The target is a DUF6916 domain-containing protein from Marinimicrobium: MNELKYDTFKKLEGQQVEVCDANGQQVPMKVKTVDKYDMQSSQWLGWSMLLETDQPLSVADGSYQLKHPTIGEPLLHLSAKGEAYYEIVVTEACDAE

The starting design is a 91-residue minibinder: SKEELLKELEEKLNDKEFKKKIKDFTFEELKEKFKEYVKEVEKYGKNEKLEKQFFGMLKEIYDYFKKKGDVERLYRAAFNAFLAFAAAVLQ

The site lies mostly on the target's strands, running from Ser63, Leu75 and His77 across Val89 and Thr91 to Trp44, with a loop bearing Tyr37 and Met39 alongside. The binder covers it mainly with helices 4 and 5. Every structure and effect described here comes from a computed prediction, and nothing is measured. Each candidate makes three replacements in the current lead, which at first is the starting design.

We begin with Y64L, A77I and F79S. In helix 4, Tyr64 rests on the target loop from Tyr37 to Met39; in helix 5, Ala77 meets target Val89 and Phe79 meets target His77. Predicted affinity decreases sharply. The binder can no longer be placed reliably, so we can only suspect that losing two rings and enlarging a small contact residue spoils the fit.

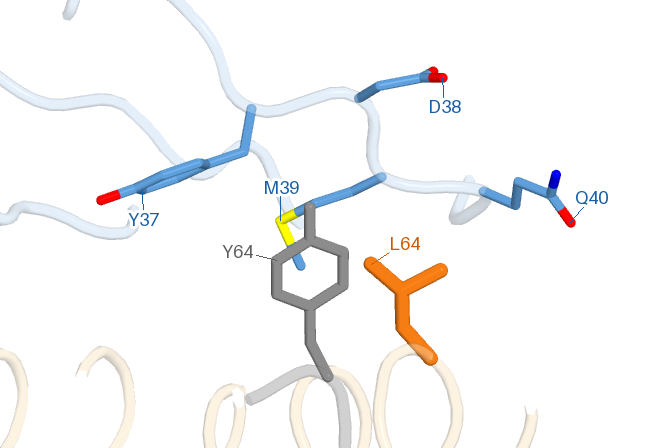
Y64L beside target Tyr37, Asp38 and Met39, with the old side chain gray, the new one orange and target residues blue. Here and below, any dashes link polar atoms that lie close in one sampled model; the description keeps to bonds found in a majority of the models.

Next come Q53P, A77V and A84L. Gln53 in helix 4 lies against target Trp44, Ala77 sits on target Val89, and Ala84 grazes target Leu4. This candidate ranks far lower. Val77 keeps its partner, but Met57 loses target Glu92 and Ile61 loses target Thr91, although some hydrogen bonds are gained. Proline may distort helix 4, or the larger valine may lift it away.

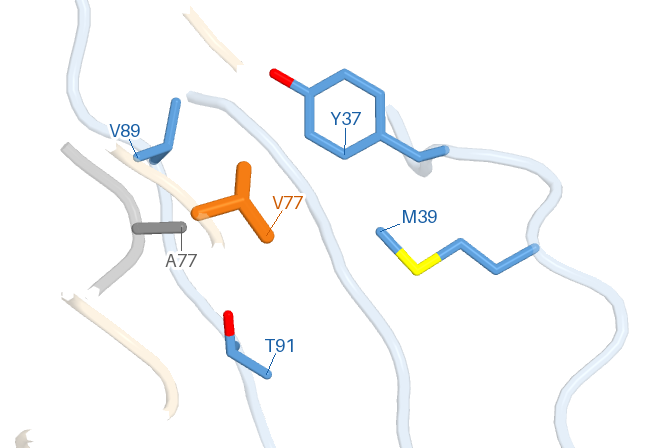
A77V among target Tyr37, Met39, Val89 and Thr91.

Now consider E10D, N14D and L83K. In helix 1, Glu10 touches target Ser63 and Asn14 just reaches target His77; in helix 5, Leu83 covers target Leu75, Leu76 and His77. The result is a much poorer predicted binder. The pose shifts, and although Asp14 hydrogen-bonds to target His77, Lys83 gives up nearly all the leucine's packing. A charged side chain probably suits that partly nonpolar patch badly.

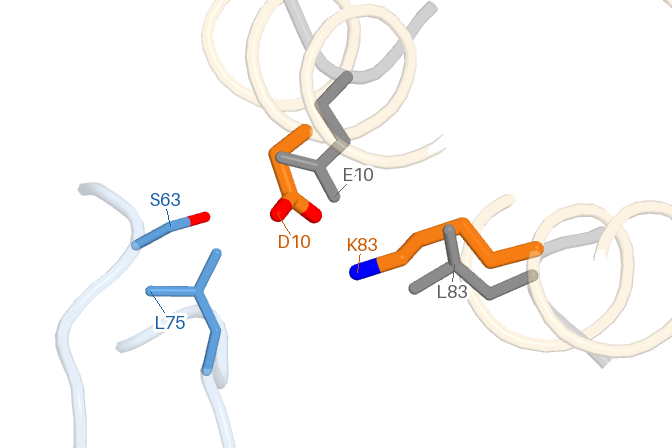
L83K and E10D near target Ser63 and Leu75, with the old binder superimposed on the new pose.

With F79E, L83F and A88D, we alter two residues that lean on target His77, plus an alanine that skims target Met1. The combination is computed to be strongly unfavorable. Glu79 keeps its contact and adds a hydrogen bond, but Phe83 finds no lasting partner. That suggests position 83 depends on shape as well as hydrophobicity.

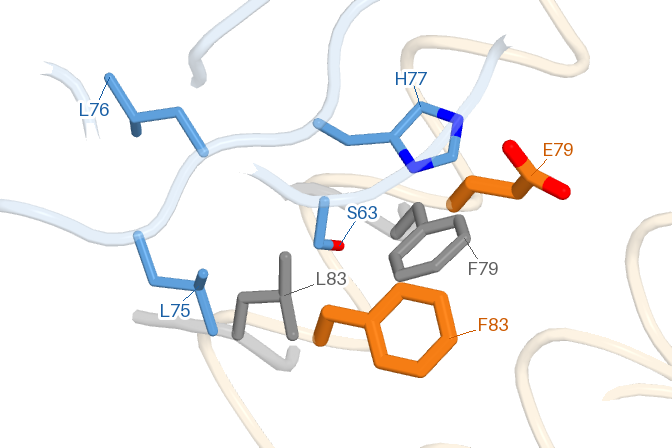
L83F and F79E with target Ser63, Leu75, Leu76 and His77.

Take F65L, Y75F and L83Y. Phe65 in helix 4 bridges target Tyr37 and Val89, Tyr75 in helix 5 brushes target His77, and Leu83 covers the patch around target Leu75. This set is predicted to be highly deleterious. No dependable pose emerges to explain why, though a shortened bridge and another ring at 83 are both plausible causes.

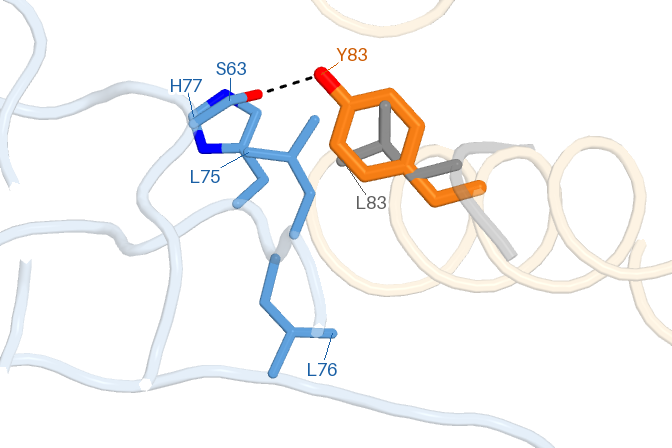
L83Y with target Ser63, Leu75, Leu76 and His77.

The next candidate carries G56E, M57Q and R76T. In helix 4, Gly56 grazes target Trp44, while Met57 lies across target Trp44, Thr91 and Glu92. Arg76 in helix 5 contacts target Ser79 and Val89 and forms a salt bridge with target Glu87. Predicted affinity increases, and all three replacements enter the current lead.

Gln57 stays against target Trp44 and hydrogen-bonds to both the backbone and side chain of target Thr91, which its amide is well equipped to do. Thr76 gives up the salt bridge but nestles against target His77, Ile88 and Val89, and Lys19 gains a salt bridge to target Asp61. Glu56 remains marginal. The new polar bonds and compact packing probably help, though we cannot separate their contributions.

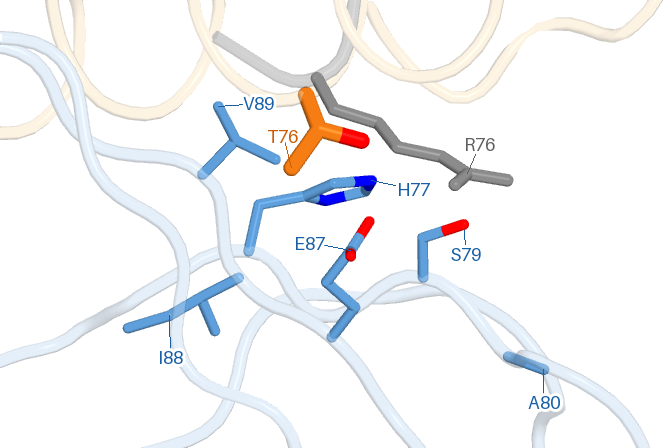
R76T among target His77, Ser79, Glu87, Ile88 and Val89.

From there we try Q57L, R73W and A77S. Gln57 holds target Thr91, Arg73 in helix 5 bonds to target Tyr37 and Glu87, and Ala77 faces target Val89. The candidate ranks far lower, and its placement is uncertain. Leucine cannot make the amide's hydrogen bonds and tryptophan cannot make a salt bridge, so the loss of polar anchors is a reasonable guess.

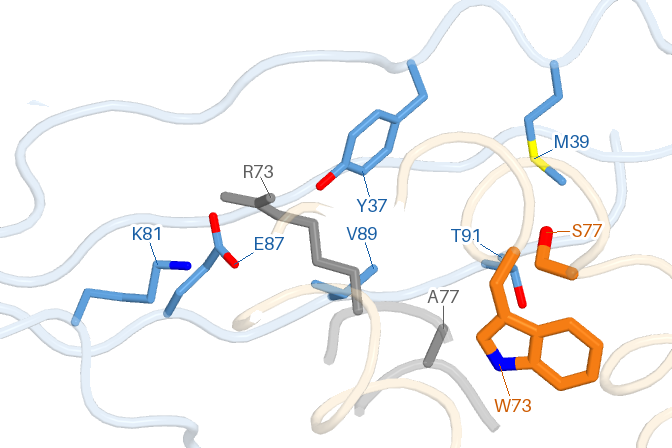
R73W and A77S, overlaid on the earlier design's pose, near target Tyr37, Glu87, Val89 and Thr91.

What about K19S, Y64E and L83P? Lys19 in helix 2 pairs with target Asp61, Tyr64 covers the target's Tyr37 loop, and Leu83 touches target Leu75 and Leu76. Predicted affinity decreases greatly. The salt bridge disappears, and while Glu64 reaches target Met39 and Gln40, both it and Arg73 lose target Tyr37. Pro83 retains only target Leu75 and may also strain helix 5.

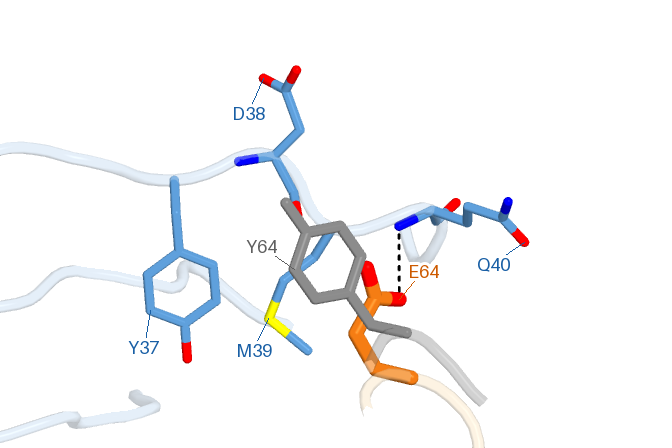
Y64E beside target Tyr37, Asp38, Met39 and Gln40.

Another candidate combines Y64I, N80L and L83F. Tyr64 and Leu83 sit as just described, and Asn80 in helix 5 hydrogen-bonds to the backbone of target His77 and Val89. It is a far poorer predicted binder, without a trustworthy pose. Leucine at 80 would leave those backbone groups without their partner, which may add to the cost of the other two replacements.

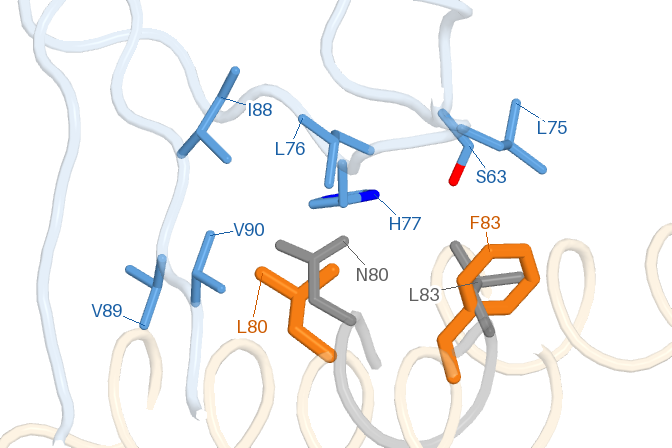
N80L and L83F with target Leu75, Leu76, His77 and Val89.

We turn to N14L, D24K and F79T. Asn14 lightly touches target Asp61 and His77, Asp24 in helix 2 has no regular partner, and Phe79 rests on target His77. The set is predicted to be beneficial, and this candidate becomes the current lead.

Thr79 keeps the histidine contact with a much smaller side chain, while Leu14 and Lys24 make no persistent contact. The gains appear elsewhere: Glu3 meets target Gln65, Glu10 hydrogen-bonds to target Ser63, and Glu72 to target Ser79. Perhaps removing the ring lets helix 1 settle closer, but no replacement is tested alone.

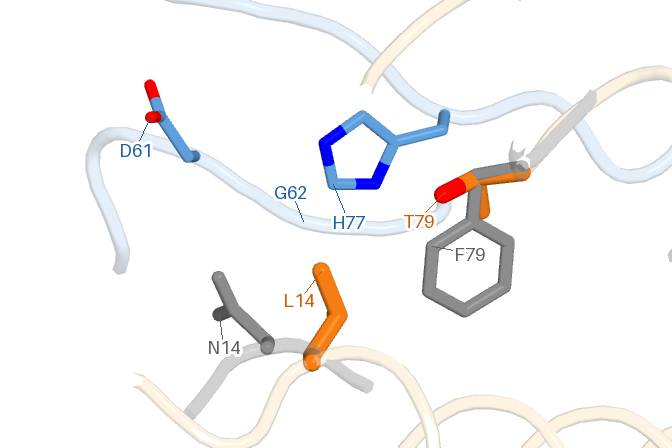
F79T and N14L near target Asp61, Gly62 and His77.

Next are E10V, L14D and T26S. Glu10 hydrogen-bonds to target Ser63 and His77, whereas Leu14 and the loop residue Thr26 have no stable hold on the target. The change is predicted to be neutral, so the current lead stays. Val10 merely touches target Ser63, but Asp14 now bonds to both of the glutamate's former partners. One carboxylate seems to stand in for the other, a helical turn away.

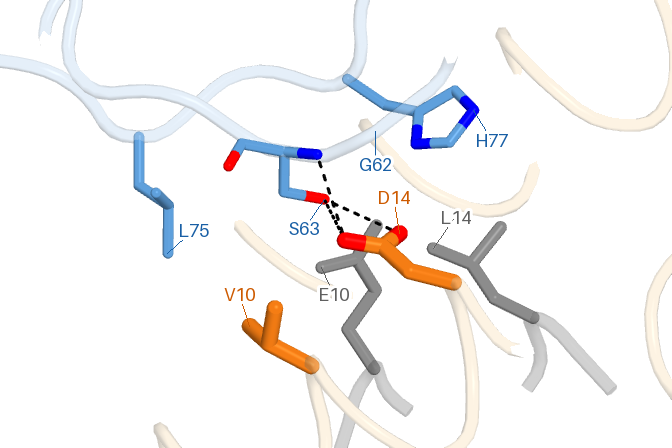
E10V and L14D with target Gly62, Ser63, Leu75 and His77.

Now take F65Y, Y75V and A77V. Phe65 spans target Tyr37 and Val89, Tyr75 by now leans on target His77, and Ala77 still meets target Val89. This is computed to be very unfavorable. Tyr65 hydrogen-bonds to target Tyr37 but leaves the valine, Val75 loses its contact, and helix 1 loosens its grip. Val77 additionally reaches target Thr91, but that extra bulk may hold the surfaces apart.

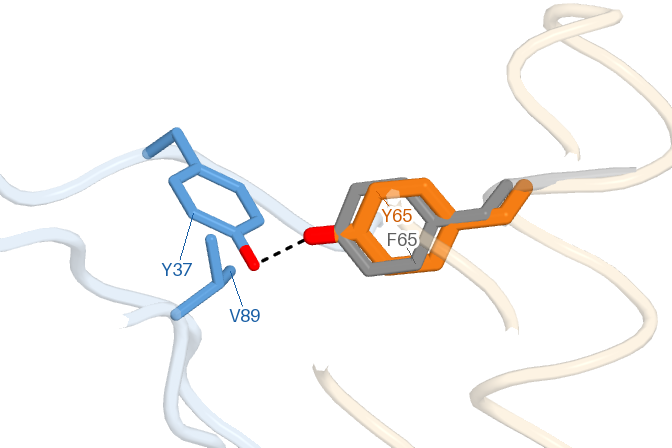
F65Y beside target Tyr37 and Val89.

The following candidate has K7F, E56F and Y64M. Lys7 in helix 1 bonds to the backbone of target Ser63 and touches target Leu75, Glu56 skims target Trp44, and Tyr64 covers the target loop. It ranks lower. Phe7 packs against target Ala22, Gln65 and Leu75, but the backbone bond is gone, Phe56 stays marginal, and Met64 disengages. The new packing apparently cannot repay those losses.

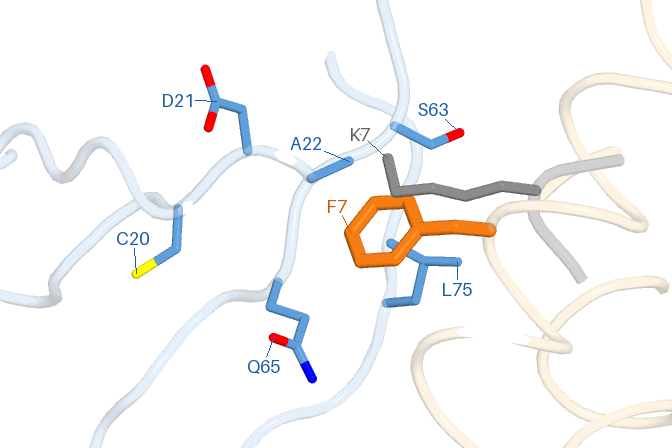
K7F among target Ala22, Ser63, Gln65 and Leu75.

Consider E3L, Q57D and A77E. The old residues touch, in order, target Gln65, target Trp44 and Thr91, and target Val89. Predicted affinity decreases steeply, and there is no reliable pose to inspect. Forcing a long, charged glutamate against a nonpolar valine is a likely problem, and aspartate may be too short to do the job of Gln57.

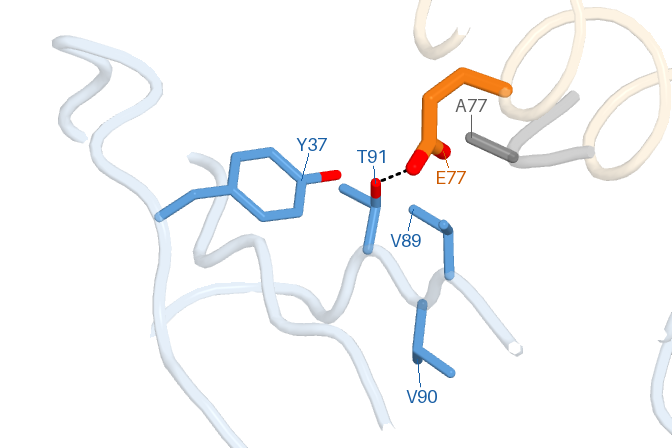
A77E with target Tyr37, Val89, Val90 and Thr91.

Then we have E3P, E60T and A77L. Glu3 meets target Gln65, Glu60 in helix 4 lies along target Met39 and Trp44, and Ala77 faces target Val89. The candidate ranks much lower. Pro3 keeps its contact, Thr60 keeps only the tryptophan, and Leu77 extends to target Val90. Meanwhile Phe65 loses target Val89 and Arg73 loses its hydrogen bond to target Tyr37, as though leucine were crowding out its neighbors.

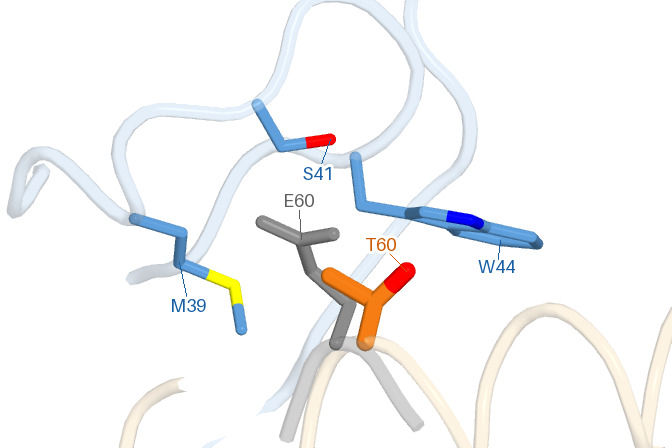
E60T near target Met39, Ser41 and Trp44.

In L50Q, Y64P and A84D, only Tyr64 starts with substantial contact, on the target loop; Leu50 in helix 4 has none that lasts, and Ala84 grazes target Leu4. The set is predicted to be deleterious. Pro64 lets go of the loop, and Arg73 loses target Tyr37 too, while the other replacements remain peripheral. The missing ring, perhaps with a bent helix, is the likeliest explanation.

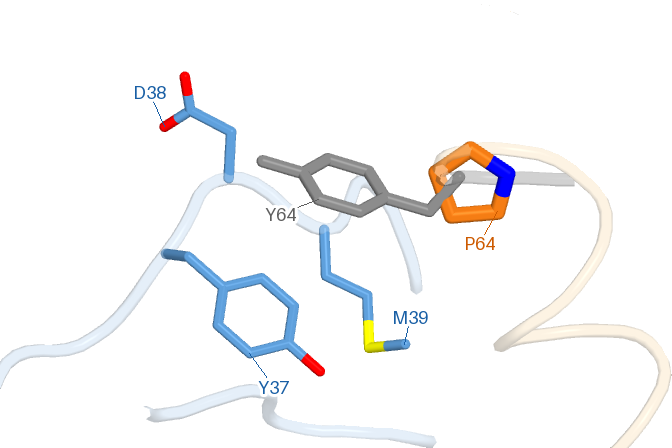
Y64P beside target Tyr37, Asp38 and Met39.

We move to E10D, L14E and E60D. Glu10 bonds to target Ser63 and His77, Leu14 lacks a steady partner, and Glu60 touches target Met39 and Trp44. This is a poorer predicted binder. Asp10 keeps the serine, Glu14 takes over the histidine, and Asp60 trades the methionine for a hydrogen bond to target Ser41. However, Glu3, Leu6 and Lys7 each lose a contact, suggesting that helix 1 sits less well.

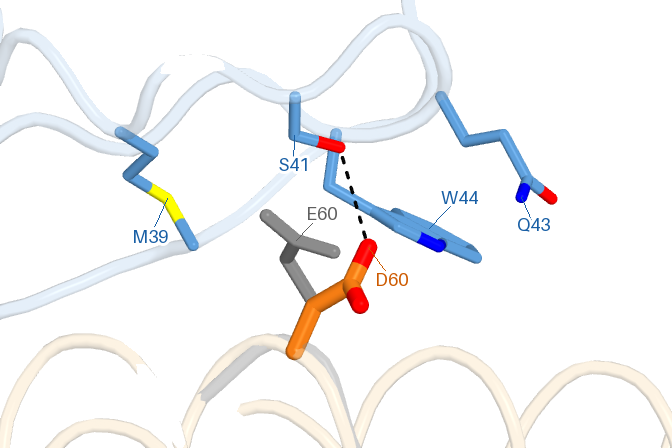
E60D with target Met39, Ser41, Gln43 and Trp44.

Now look at E10V, E42Y and Q57M. Glu10 hydrogen-bonds to target Ser63 and His77, Gln57 to target Thr91, and Glu42 in helix 3 has no regular contact. The combination is computed to be unfavorable. Val10 hardly reaches the target, Tyr42 adds no contact, and Met57 touches target Trp44 and Thr91 without hydrogen bonds. Two polar anchors go without a substitute, which probably explains the decrease.

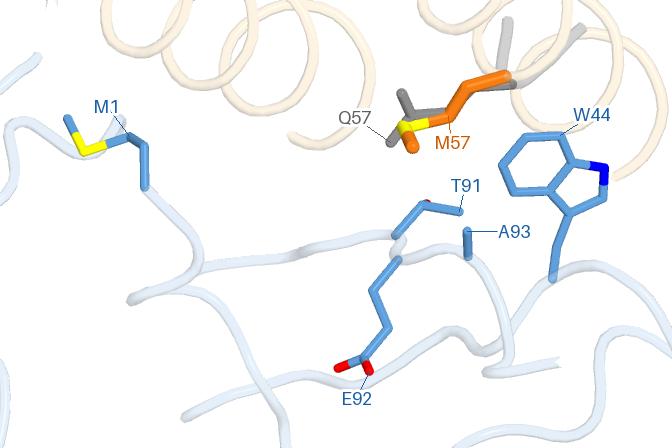
Q57M near target Trp44, Thr91 and Glu92.

Another candidate brings E10D, K19V and Q57F. Glu10 and Gln57 hold those same partners, and Lys19 pairs with target Asp61. Predicted affinity decreases by a large margin. Asp10 retains both partners, but Val19 loses the salt bridge, and Phe57 lies on target Trp44 and Glu92 while abandoning target Thr91. A new salt bridge from Glu72 to target Lys81 seems insufficient compensation.

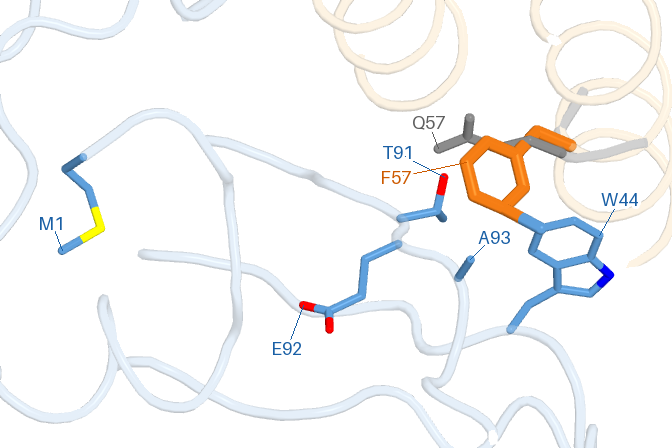
Q57F near target Trp44, Thr91 and Glu92.

The best design overall therefore carries G56E, M57Q and R76T together with N14L, D24K and F79T. It ranks far higher than the start, and its interface is predicted with confidence.

Its sequence is: SKEELLKELEEKLLDKEFKKKIKKFTFEELKEKFKEYVKEVEKYGKNEKLEKQFFEQLKEIYDYFKKKGDVERLYTAATNAFLAFAAAVLQ

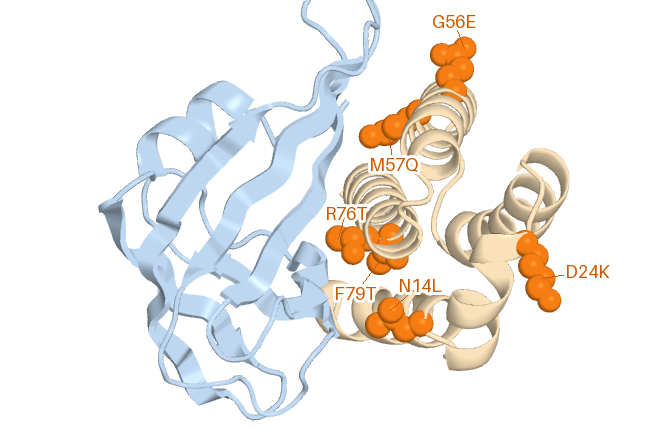
The final complex, with the target pale blue, the binder pale orange and side chains that differ from the start as orange spheres.

So what does this target want? Because replacements always come in groups, the preferences at single positions are inferences. The predictions favor compact side chains where helix 5 crosses target His77 and Val89: threonine at 76 and 79, alanine at 77, and asparagine at 80 to bond with the target backbone. Around that center they favor aromatic cover, with Tyr64 on the target's Tyr37 loop, Phe65 bridging target Tyr37 and Val89, and Tyr75 against target His77.

They also favor well-placed polar anchors: Gln57 to target Thr91, Arg73 to target Tyr37 and Glu87, Lys19 to target Asp61, and a helix 1 carboxylate, Glu10 or Asp14, to target Ser63 and His77.

The predictions argue against anything larger or more polar than alanine at 77, removing the ring at 64, giving up the amide at 57, or putting proline into the contacting helices. Leucine is also the safest choice at 83: it is not among the best design's steady contacts, yet every candidate that replaces it ranks far lower.